# Side-chain edits in a nanobody against a DUF424 protein

The target is a DUF424 domain-containing protein from Candidatus Micrarchaeota.

Target sequence: MLLMKIFKKKNEKIVAVCDAELIGKVLREGELVLNLEKYADFYNGEQADEESVERELLTATSINLVGDKATGIAKRMKLVRDSDIKRIQKVPHVQVYRI

Starting nanobody, numbered sequentially along the chain: QVQLQESGGGLVQAGGSLRLSCAASAAIFFIPEMGWYRQAPGKERAAAAAALAFGPSTAADSVKGRFTISRDNAKNTVYLQMNSLKPEDTAVYYCAATTFYSDSPAYWGQGTQVTVSS

All structures and binding effects described here are inferred by computation, and none has been measured.

1. The first mutant changes nanobody Phe100 to Lys and Tyr101 to Val, both in CDR3. It is predicted to bind far more weakly than the starting design, which remains the reference. Phe100 originally sits among target Leu34, Tyr39, Phe42, His93 and Gln95, while Tyr101 lies against target Lys86, Ile88 and His93. The mutant cannot be placed reliably, but losing both rings and bringing a charge to a largely nonpolar site is a plausible cause.

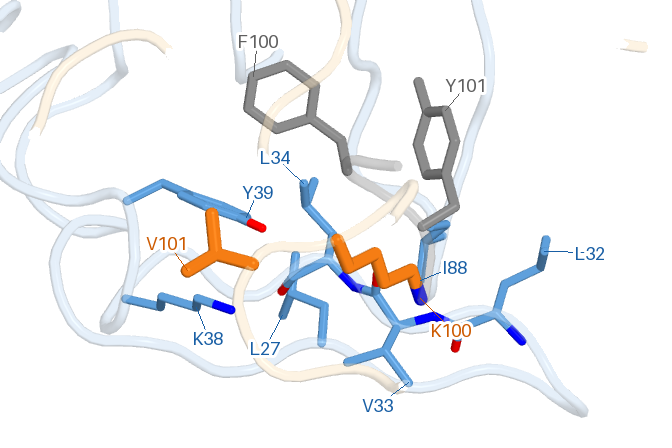
Phe100 to Lys and Tyr101 to Val, overlaid on the reference pose near target Val33, Leu34, Tyr39 and Ile88, with old side chains gray, new ones orange and target residues blue. Throughout, dashed lines are the polar contacts of just the one model drawn; the description keeps to bonds found in a majority of the models.

2. With Ala53 to Leu in CDR2 and Ser104 to Arg in CDR3, predicted affinity rises. Ala53 has no stable partner, whereas the longer leucine reaches the ring of target Phe42. Neither residue at position 104 holds a contact, so the new hydrophobic packing is the likelier explanation, although the edits are not tested apart. Both enter the reference.

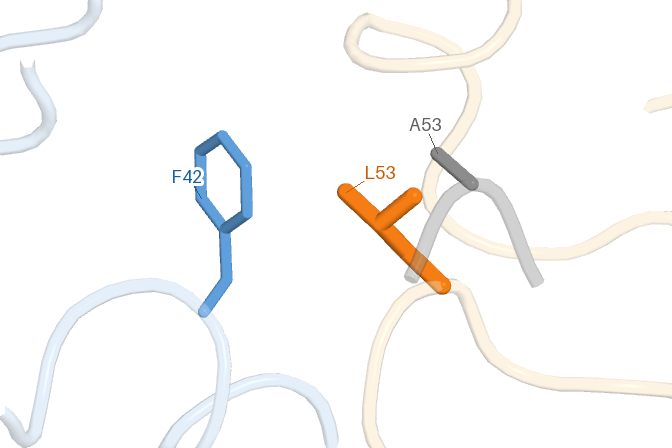
Ala53 to Leu, beside target Phe42.

3. Changing Leu52 to Phe and Phe54 to Tyr in CDR2 leaves predicted affinity about the same. Phe52 meets target Lys38 and Tyr39, just as leucine does. Tyr54 keeps target Phe7 but trades target Asp41 and Phe42 for Lys9, Ile14 and a hydrogen bond to Glu12. The exchange appears to be even, and the reference is kept.

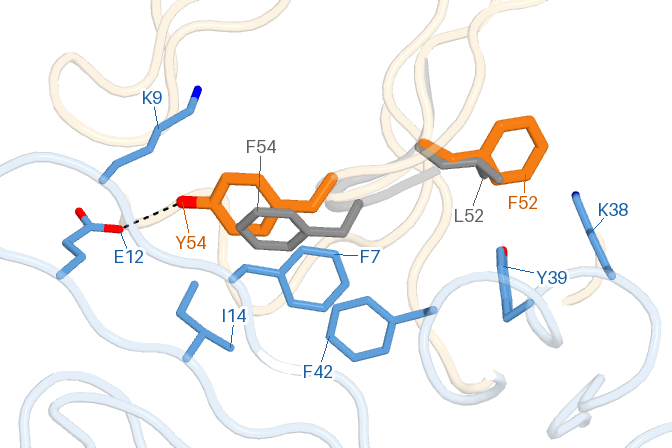
Leu52 to Phe and Phe54 to Tyr, with the old binder overlaid on the new pose, near target Phe7, Glu12, Lys38 and Tyr39.

4. The CDR1 edits Phe29 to Tyr and Pro32 to Leu are disfavored by the calculation. Phe29 rests against target Lys9 and Ile14, but the more polar tyrosine finds no lasting contact. Leu32 still meets target Tyr39. The nanobody shifts, and its Glu33 loses a salt bridge to target Lys38, so the cost may extend beyond the edited sites.

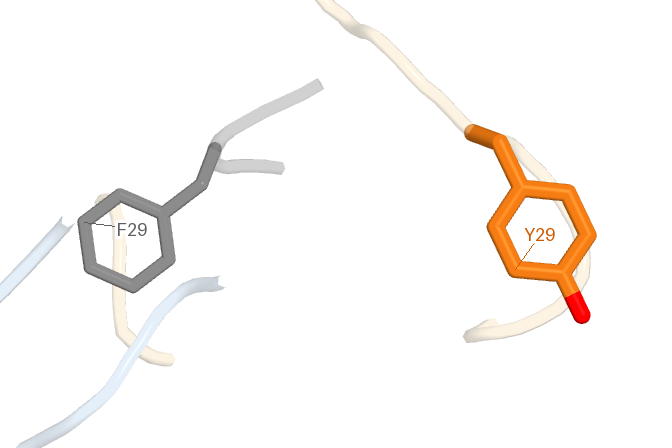
Phe29 to Tyr, with the old binder overlaid on the new pose and no target residue near enough to draw.

5. A mutant combining Phe29 to Asp with Tyr101 to Ser is predicted to bind more weakly. Asp29 forms a salt bridge with target Lys9. Ser101 preserves the backbone hydrogen bond to target Val33 but is too short to cover target Lys86, Ile88 and His93, and neighboring Phe100 loses target Leu34 and His93. The new charge pair seems not to repay the lost packing.

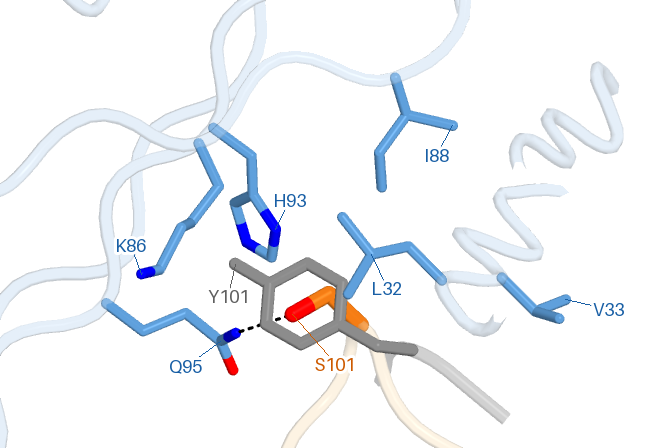
Tyr101 to Ser, near target Val33, Lys86, Ile88 and His93.

6. Thr98 to Lys and Phe100 to Asn, both in CDR3, are expected to hurt greatly. In the reference, Thr98 grazes target Tyr39, and Phe100 fills a pocket lined by target Leu34, Tyr39, Phe42, Tyr43 and His93. No dependable complex emerges for the mutant, though a small polar amide would probably fill this aromatic pocket poorly.

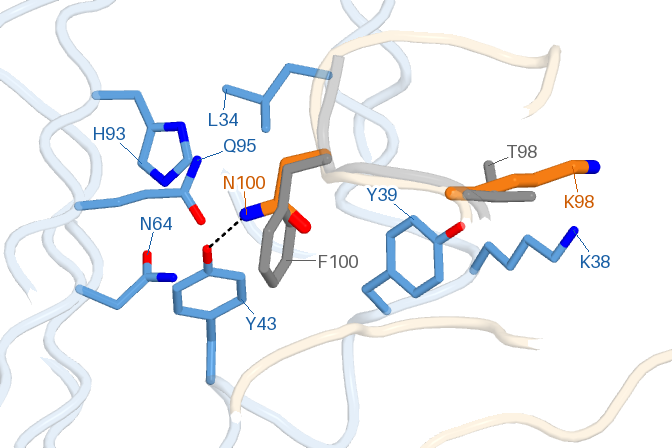
Thr98 to Lys and Phe100 to Asn, near target Leu34, Lys38, Tyr39 and Tyr43.

7. When Glu33 to Tyr in CDR1 accompanies Leu53 to Gly, predicted affinity falls sharply. Tyrosine lacks the charge that pairs with target Lys38, and glycine has no side chain to lay against target Phe42. Either loss could matter, and the mutant's placement is too uncertain to distinguish them.

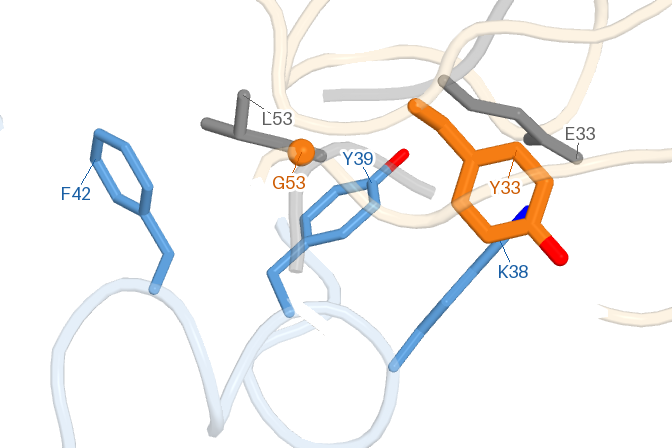
Glu33 to Tyr and Leu53 to Gly, near target Lys38, Tyr39 and Phe42.

8. With Phe54 to Gly and Pro56 to Gly in CDR2, the nanobody is predicted to bind far more tightly. Gly54 only brushes target Phe7, Asp41 and Phe42, where the ring previously rested, and position 56 has no stable contact in either form. The gains appear in CDR1, where Phe30 adds target Ile14, Phe42 and a backbone hydrogen bond to target Gln95. Meanwhile Phe29 leaves target Ile14, and Ser102 loses its backbone bond to target Val33. A smaller, more flexible CDR2 may let Phe30 settle deeper. Both glycines join the reference.

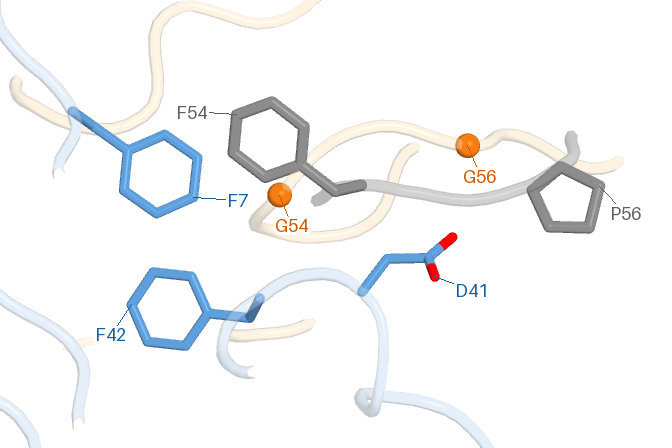
Phe54 to Gly and Pro56 to Gly, with target Phe7, Asp41 and Phe42.

9. Leu53 to Ala and Gly54 to Phe, which restore the starting residues, are strongly disfavored by the calculation. Ala53 lets go of target Phe42, and Phe54 takes up that contact. However, Phe30 loses its backbone bond to target Gln95, and framework Ala74 separates from target Glu12 and Tyr97. Bulk at position 54 may prevent close seating elsewhere.

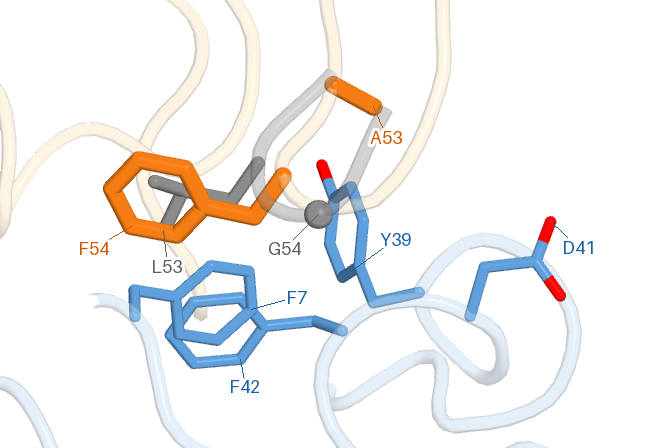
Leu53 to Ala and Gly54 to Phe, near target Phe7, Tyr39, Asp41 and Phe42.

10. Pairing Leu53 to Ala with Thr58 to Ser in CDR2 makes predicted affinity fall. Ala53 still touches target Phe42, and position 58 has no lasting partner before or after, but Phe30 loses target Phe42, Ile63 and Asn64. Leucine may therefore support the fit of CDR1. The penalty is smaller than in mutant 9, consistent with a separate cost for Phe54.

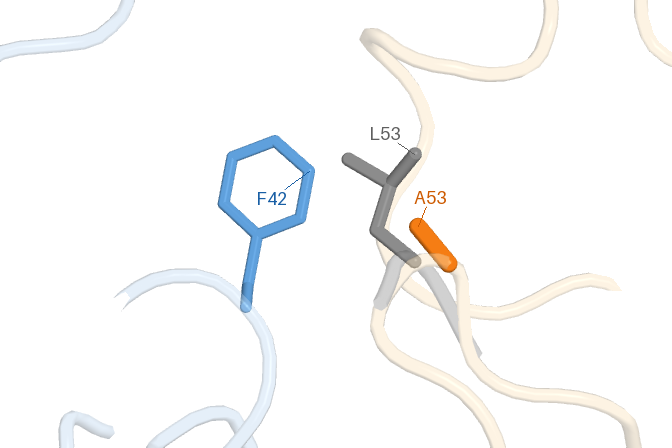
Leu53 to Ala, beside target Phe42.

11. The CDR3 mutant with Thr99 to Asn and Phe100 to Val is predicted to bind far more weakly. Thr99 only skims target Tyr39, whereas Phe100 is enclosed by its pocket, which now includes target Asn64. Without a trustworthy model of the mutant the cause is uncertain, but valine, although hydrophobic, is probably too short to replace the ring.

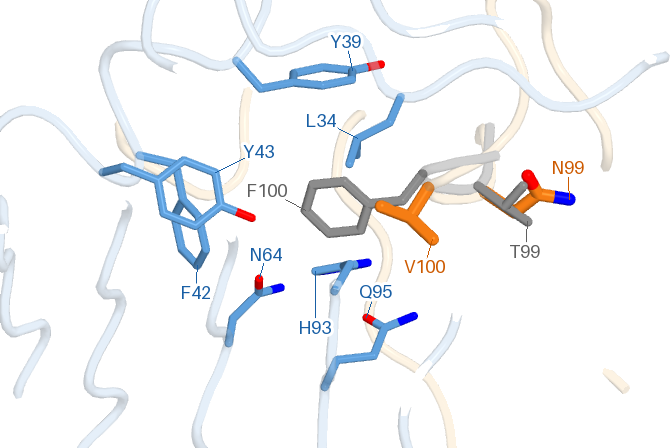
Thr99 to Asn and Phe100 to Val, near target Leu34, Tyr39, Phe42 and Tyr43.

12. Ile28 to Tyr in CDR1, together with Thr98 to Lys, is expected to make little difference. Either residue at position 28 merely grazes target Tyr97. Lys98 approaches the like charge of target Lys38, and Ala74 loses its backbone bond to target Tyr97, without an evident net cost. This tolerance points to Asn100 as the main problem in mutant 6, although the backgrounds differ. The reference stands.

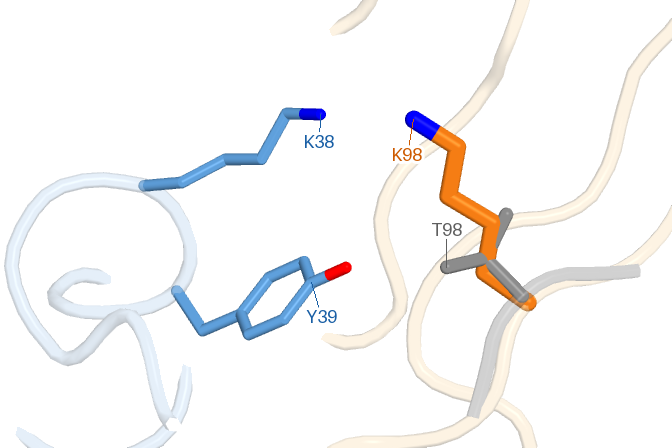
Thr98 to Lys, near target Lys38 and Tyr39.

13. After Phe29 to Ile and Gly54 to Ile, predicted affinity falls steeply. Position 29 moves from target Gln95 to Ile14. Ile54 presses against target Phe7, Asp41 and Phe42, while Phe30 loses target Ile14, Phe42 and Asn64. As in mutant 9, packing at position 54 seems to come at the expense of Phe30.

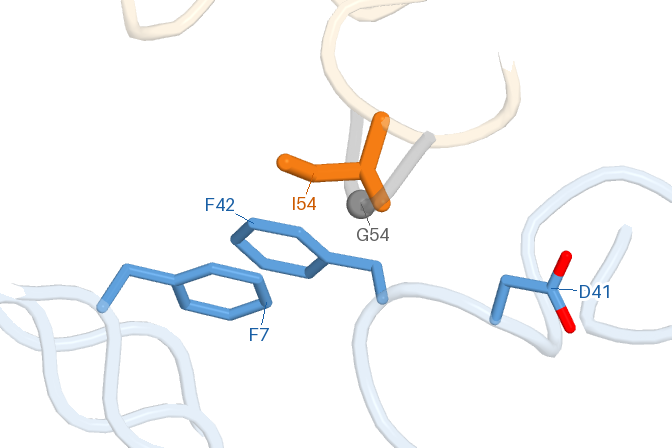
Gly54 to Ile, near target Phe7, Asp41 and Phe42.

14. Phe30 to Leu and Leu53 to Pro are expected to hurt substantially. The reference Phe30 contacts target Ile14, Phe42, Ser62, Ile63, Asn64, Gln95 and Tyr97, of which leucine retains only Gln95 and Tyr97. A broad, flat ring probably suits this recess better than a branched chain. Pro53 touches target Tyr39 and Phe42, but its rigid backbone may also disturb CDR2, since Leu52 loses target Tyr39.

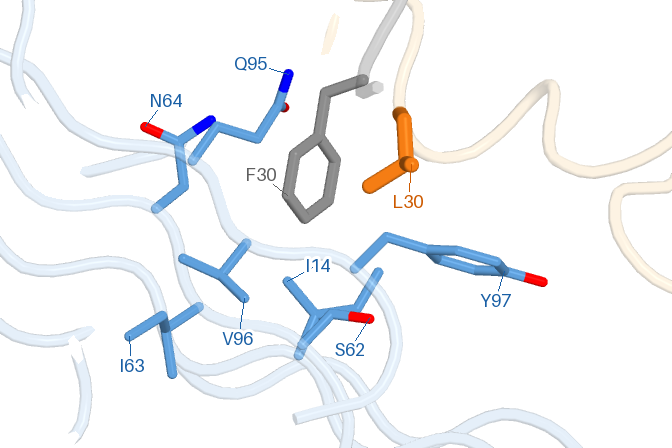
Phe30 to Leu, near target Ile14, Asn64, Gln95 and Tyr97.

15. The conservative edits Ile28 to Val and Tyr101 to Phe are disfavored by the calculation. Val28 gives up a marginal contact with target Tyr97. Phe101 keeps the ring packing and backbone bond but, lacking a hydroxyl, loses the hydrogen bond to target His93. Phe100 also loses target Phe42, Tyr43 and Asn64, suggesting that the hydroxyl helps position CDR3.

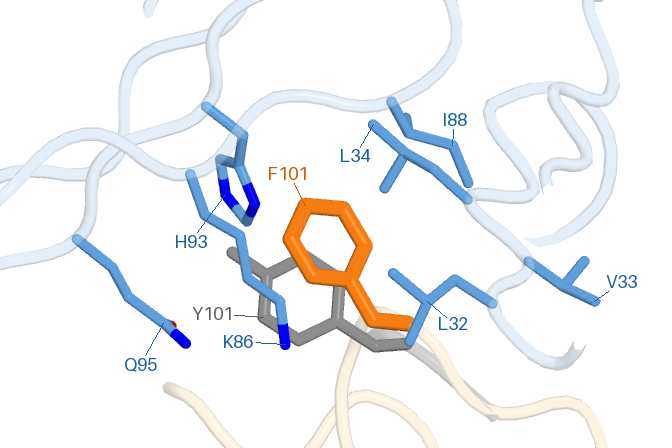
Tyr101 to Phe, near target Leu34, Lys86, Ile88 and His93.

16. Combining Phe30 to Glu with Phe100 to Tyr gives a mutant predicted to bind much more weakly. Tyr100 stays in the pocket and forms hydrogen bonds to target Tyr43 and Asn64. Glu30 retains only target Tyr97, perhaps because burying a carboxylate in the recess is costly. The effect of Tyr100 alone remains unknown.

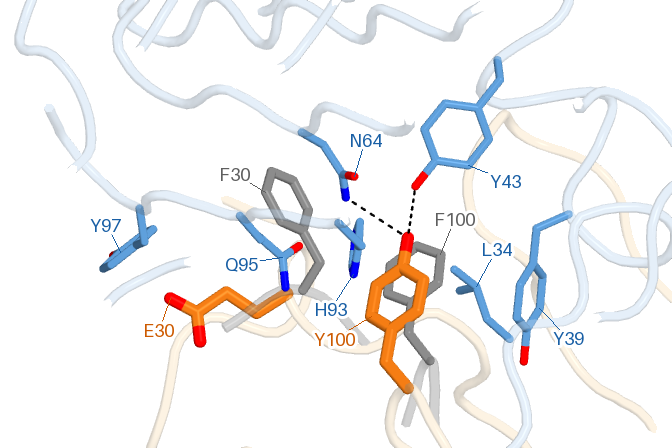
Phe30 to Glu and Phe100 to Tyr, near target Tyr43, Asn64 and Tyr97.

17. With Leu53 to Met and Tyr101 to Asp, predicted affinity falls by a wide margin. Met53 maintains contact with target Phe42. Asp101 keeps the backbone bond, touches target Leu32 and forms a salt bridge with target Lys86, but abandons target Ile88 and His93. Phe30 also loses target Phe42 and its bond to target Gln95. A charge pair appears to be a poor substitute for the tyrosine.

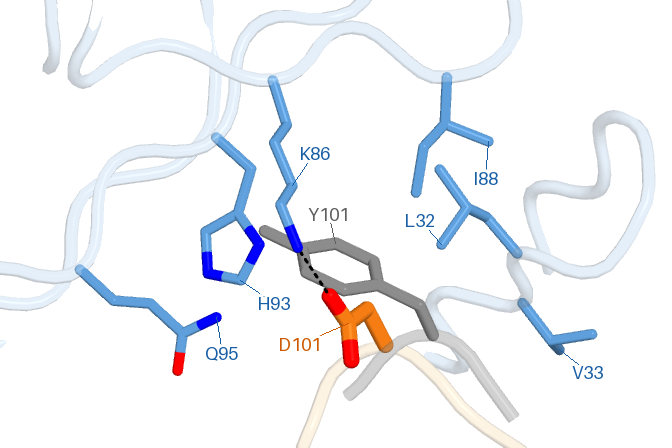
Tyr101 to Asp, near target Leu32, Lys86, Ile88 and His93.

18. The CDR1 edits Phe30 to Asn and Glu33 to Asp are expected to hurt. Asp33 preserves the salt bridge with target Lys38, although Leu52 loses target Lys38 and Tyr39. Asn30 touches only target Tyr97, so the vacated recess is again a likely cause.

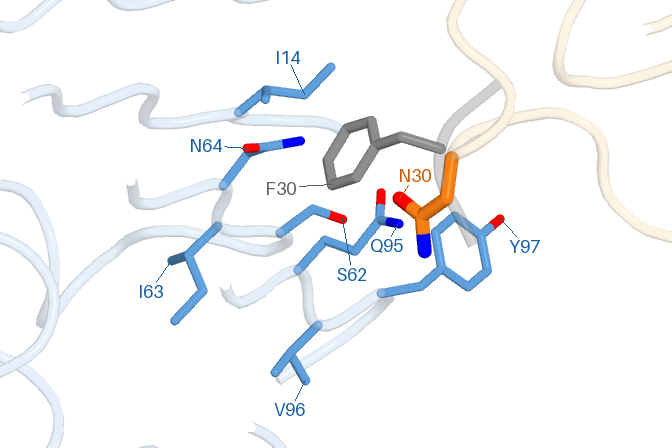
Phe30 to Asn, near target Ile14, Asn64, Gln95 and Tyr97.

The best design overall is mutant 8, which is predicted to bind far more tightly than the starting nanobody and has a confidently modelled interface. It carries Ala53 to Leu, Phe54 to Gly, Pro56 to Gly and Ser104 to Arg.

Final sequence: QVQLQESGGGLVQAGGSLRLSCAASAAIFFIPEMGWYRQAPGKERAAAAAALLGGGSTAADSVKGRFTISRDNAKNTVYLQMNSLKPEDTAVYYCAATTFYSDRPAYWGQGTQVTVSS

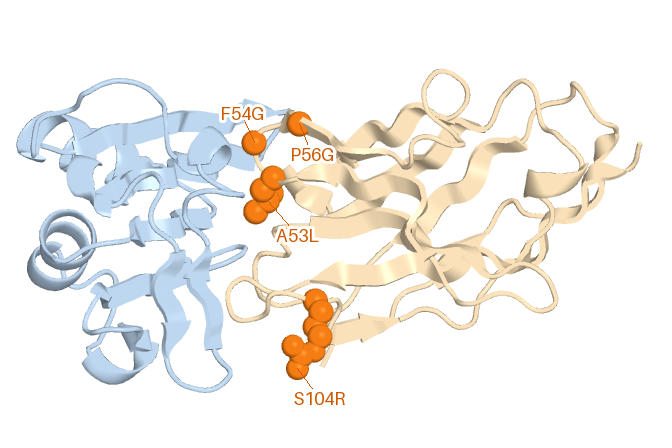
The whole final complex, with the target pale blue, the binder pale orange and side chains that differ from the start as orange spheres.

Against this target, the predictions favor a binder built around aromatic anchors. Phe30 occupies the recess by target Ile14, Phe42 and Gln95, and Phe100 fills the pocket around target Leu34, Tyr39 and Tyr43. Tyr101 covers target Lys86 and Ile88 while hydrogen bonding to target His93 and the backbone of target Val33.

Around these anchors, the favored design places nonpolar Pro32, Leu52 and Leu53 against target Tyr39 or Phe42, and pairs acidic Glu33 and Asp103 with target Lys38 and Arg28, respectively. Framework Ala74 adds backbone hydrogen bonds to target Tyr97 and Arg98. Glycine appears preferable at binder position 54, probably because it lets Phe30 seat fully, while the separate contributions of Gly56 and Arg104 are unresolved.

The calculations disfavor mutants that replace an anchor ring with an aliphatic, small polar or charged side chain, shorten Leu53, or return bulk to position 54. Because the edits come in pairs, these preferences are inferences, but in no mutant does a new salt bridge or hydrogen bond make up for a lost anchor.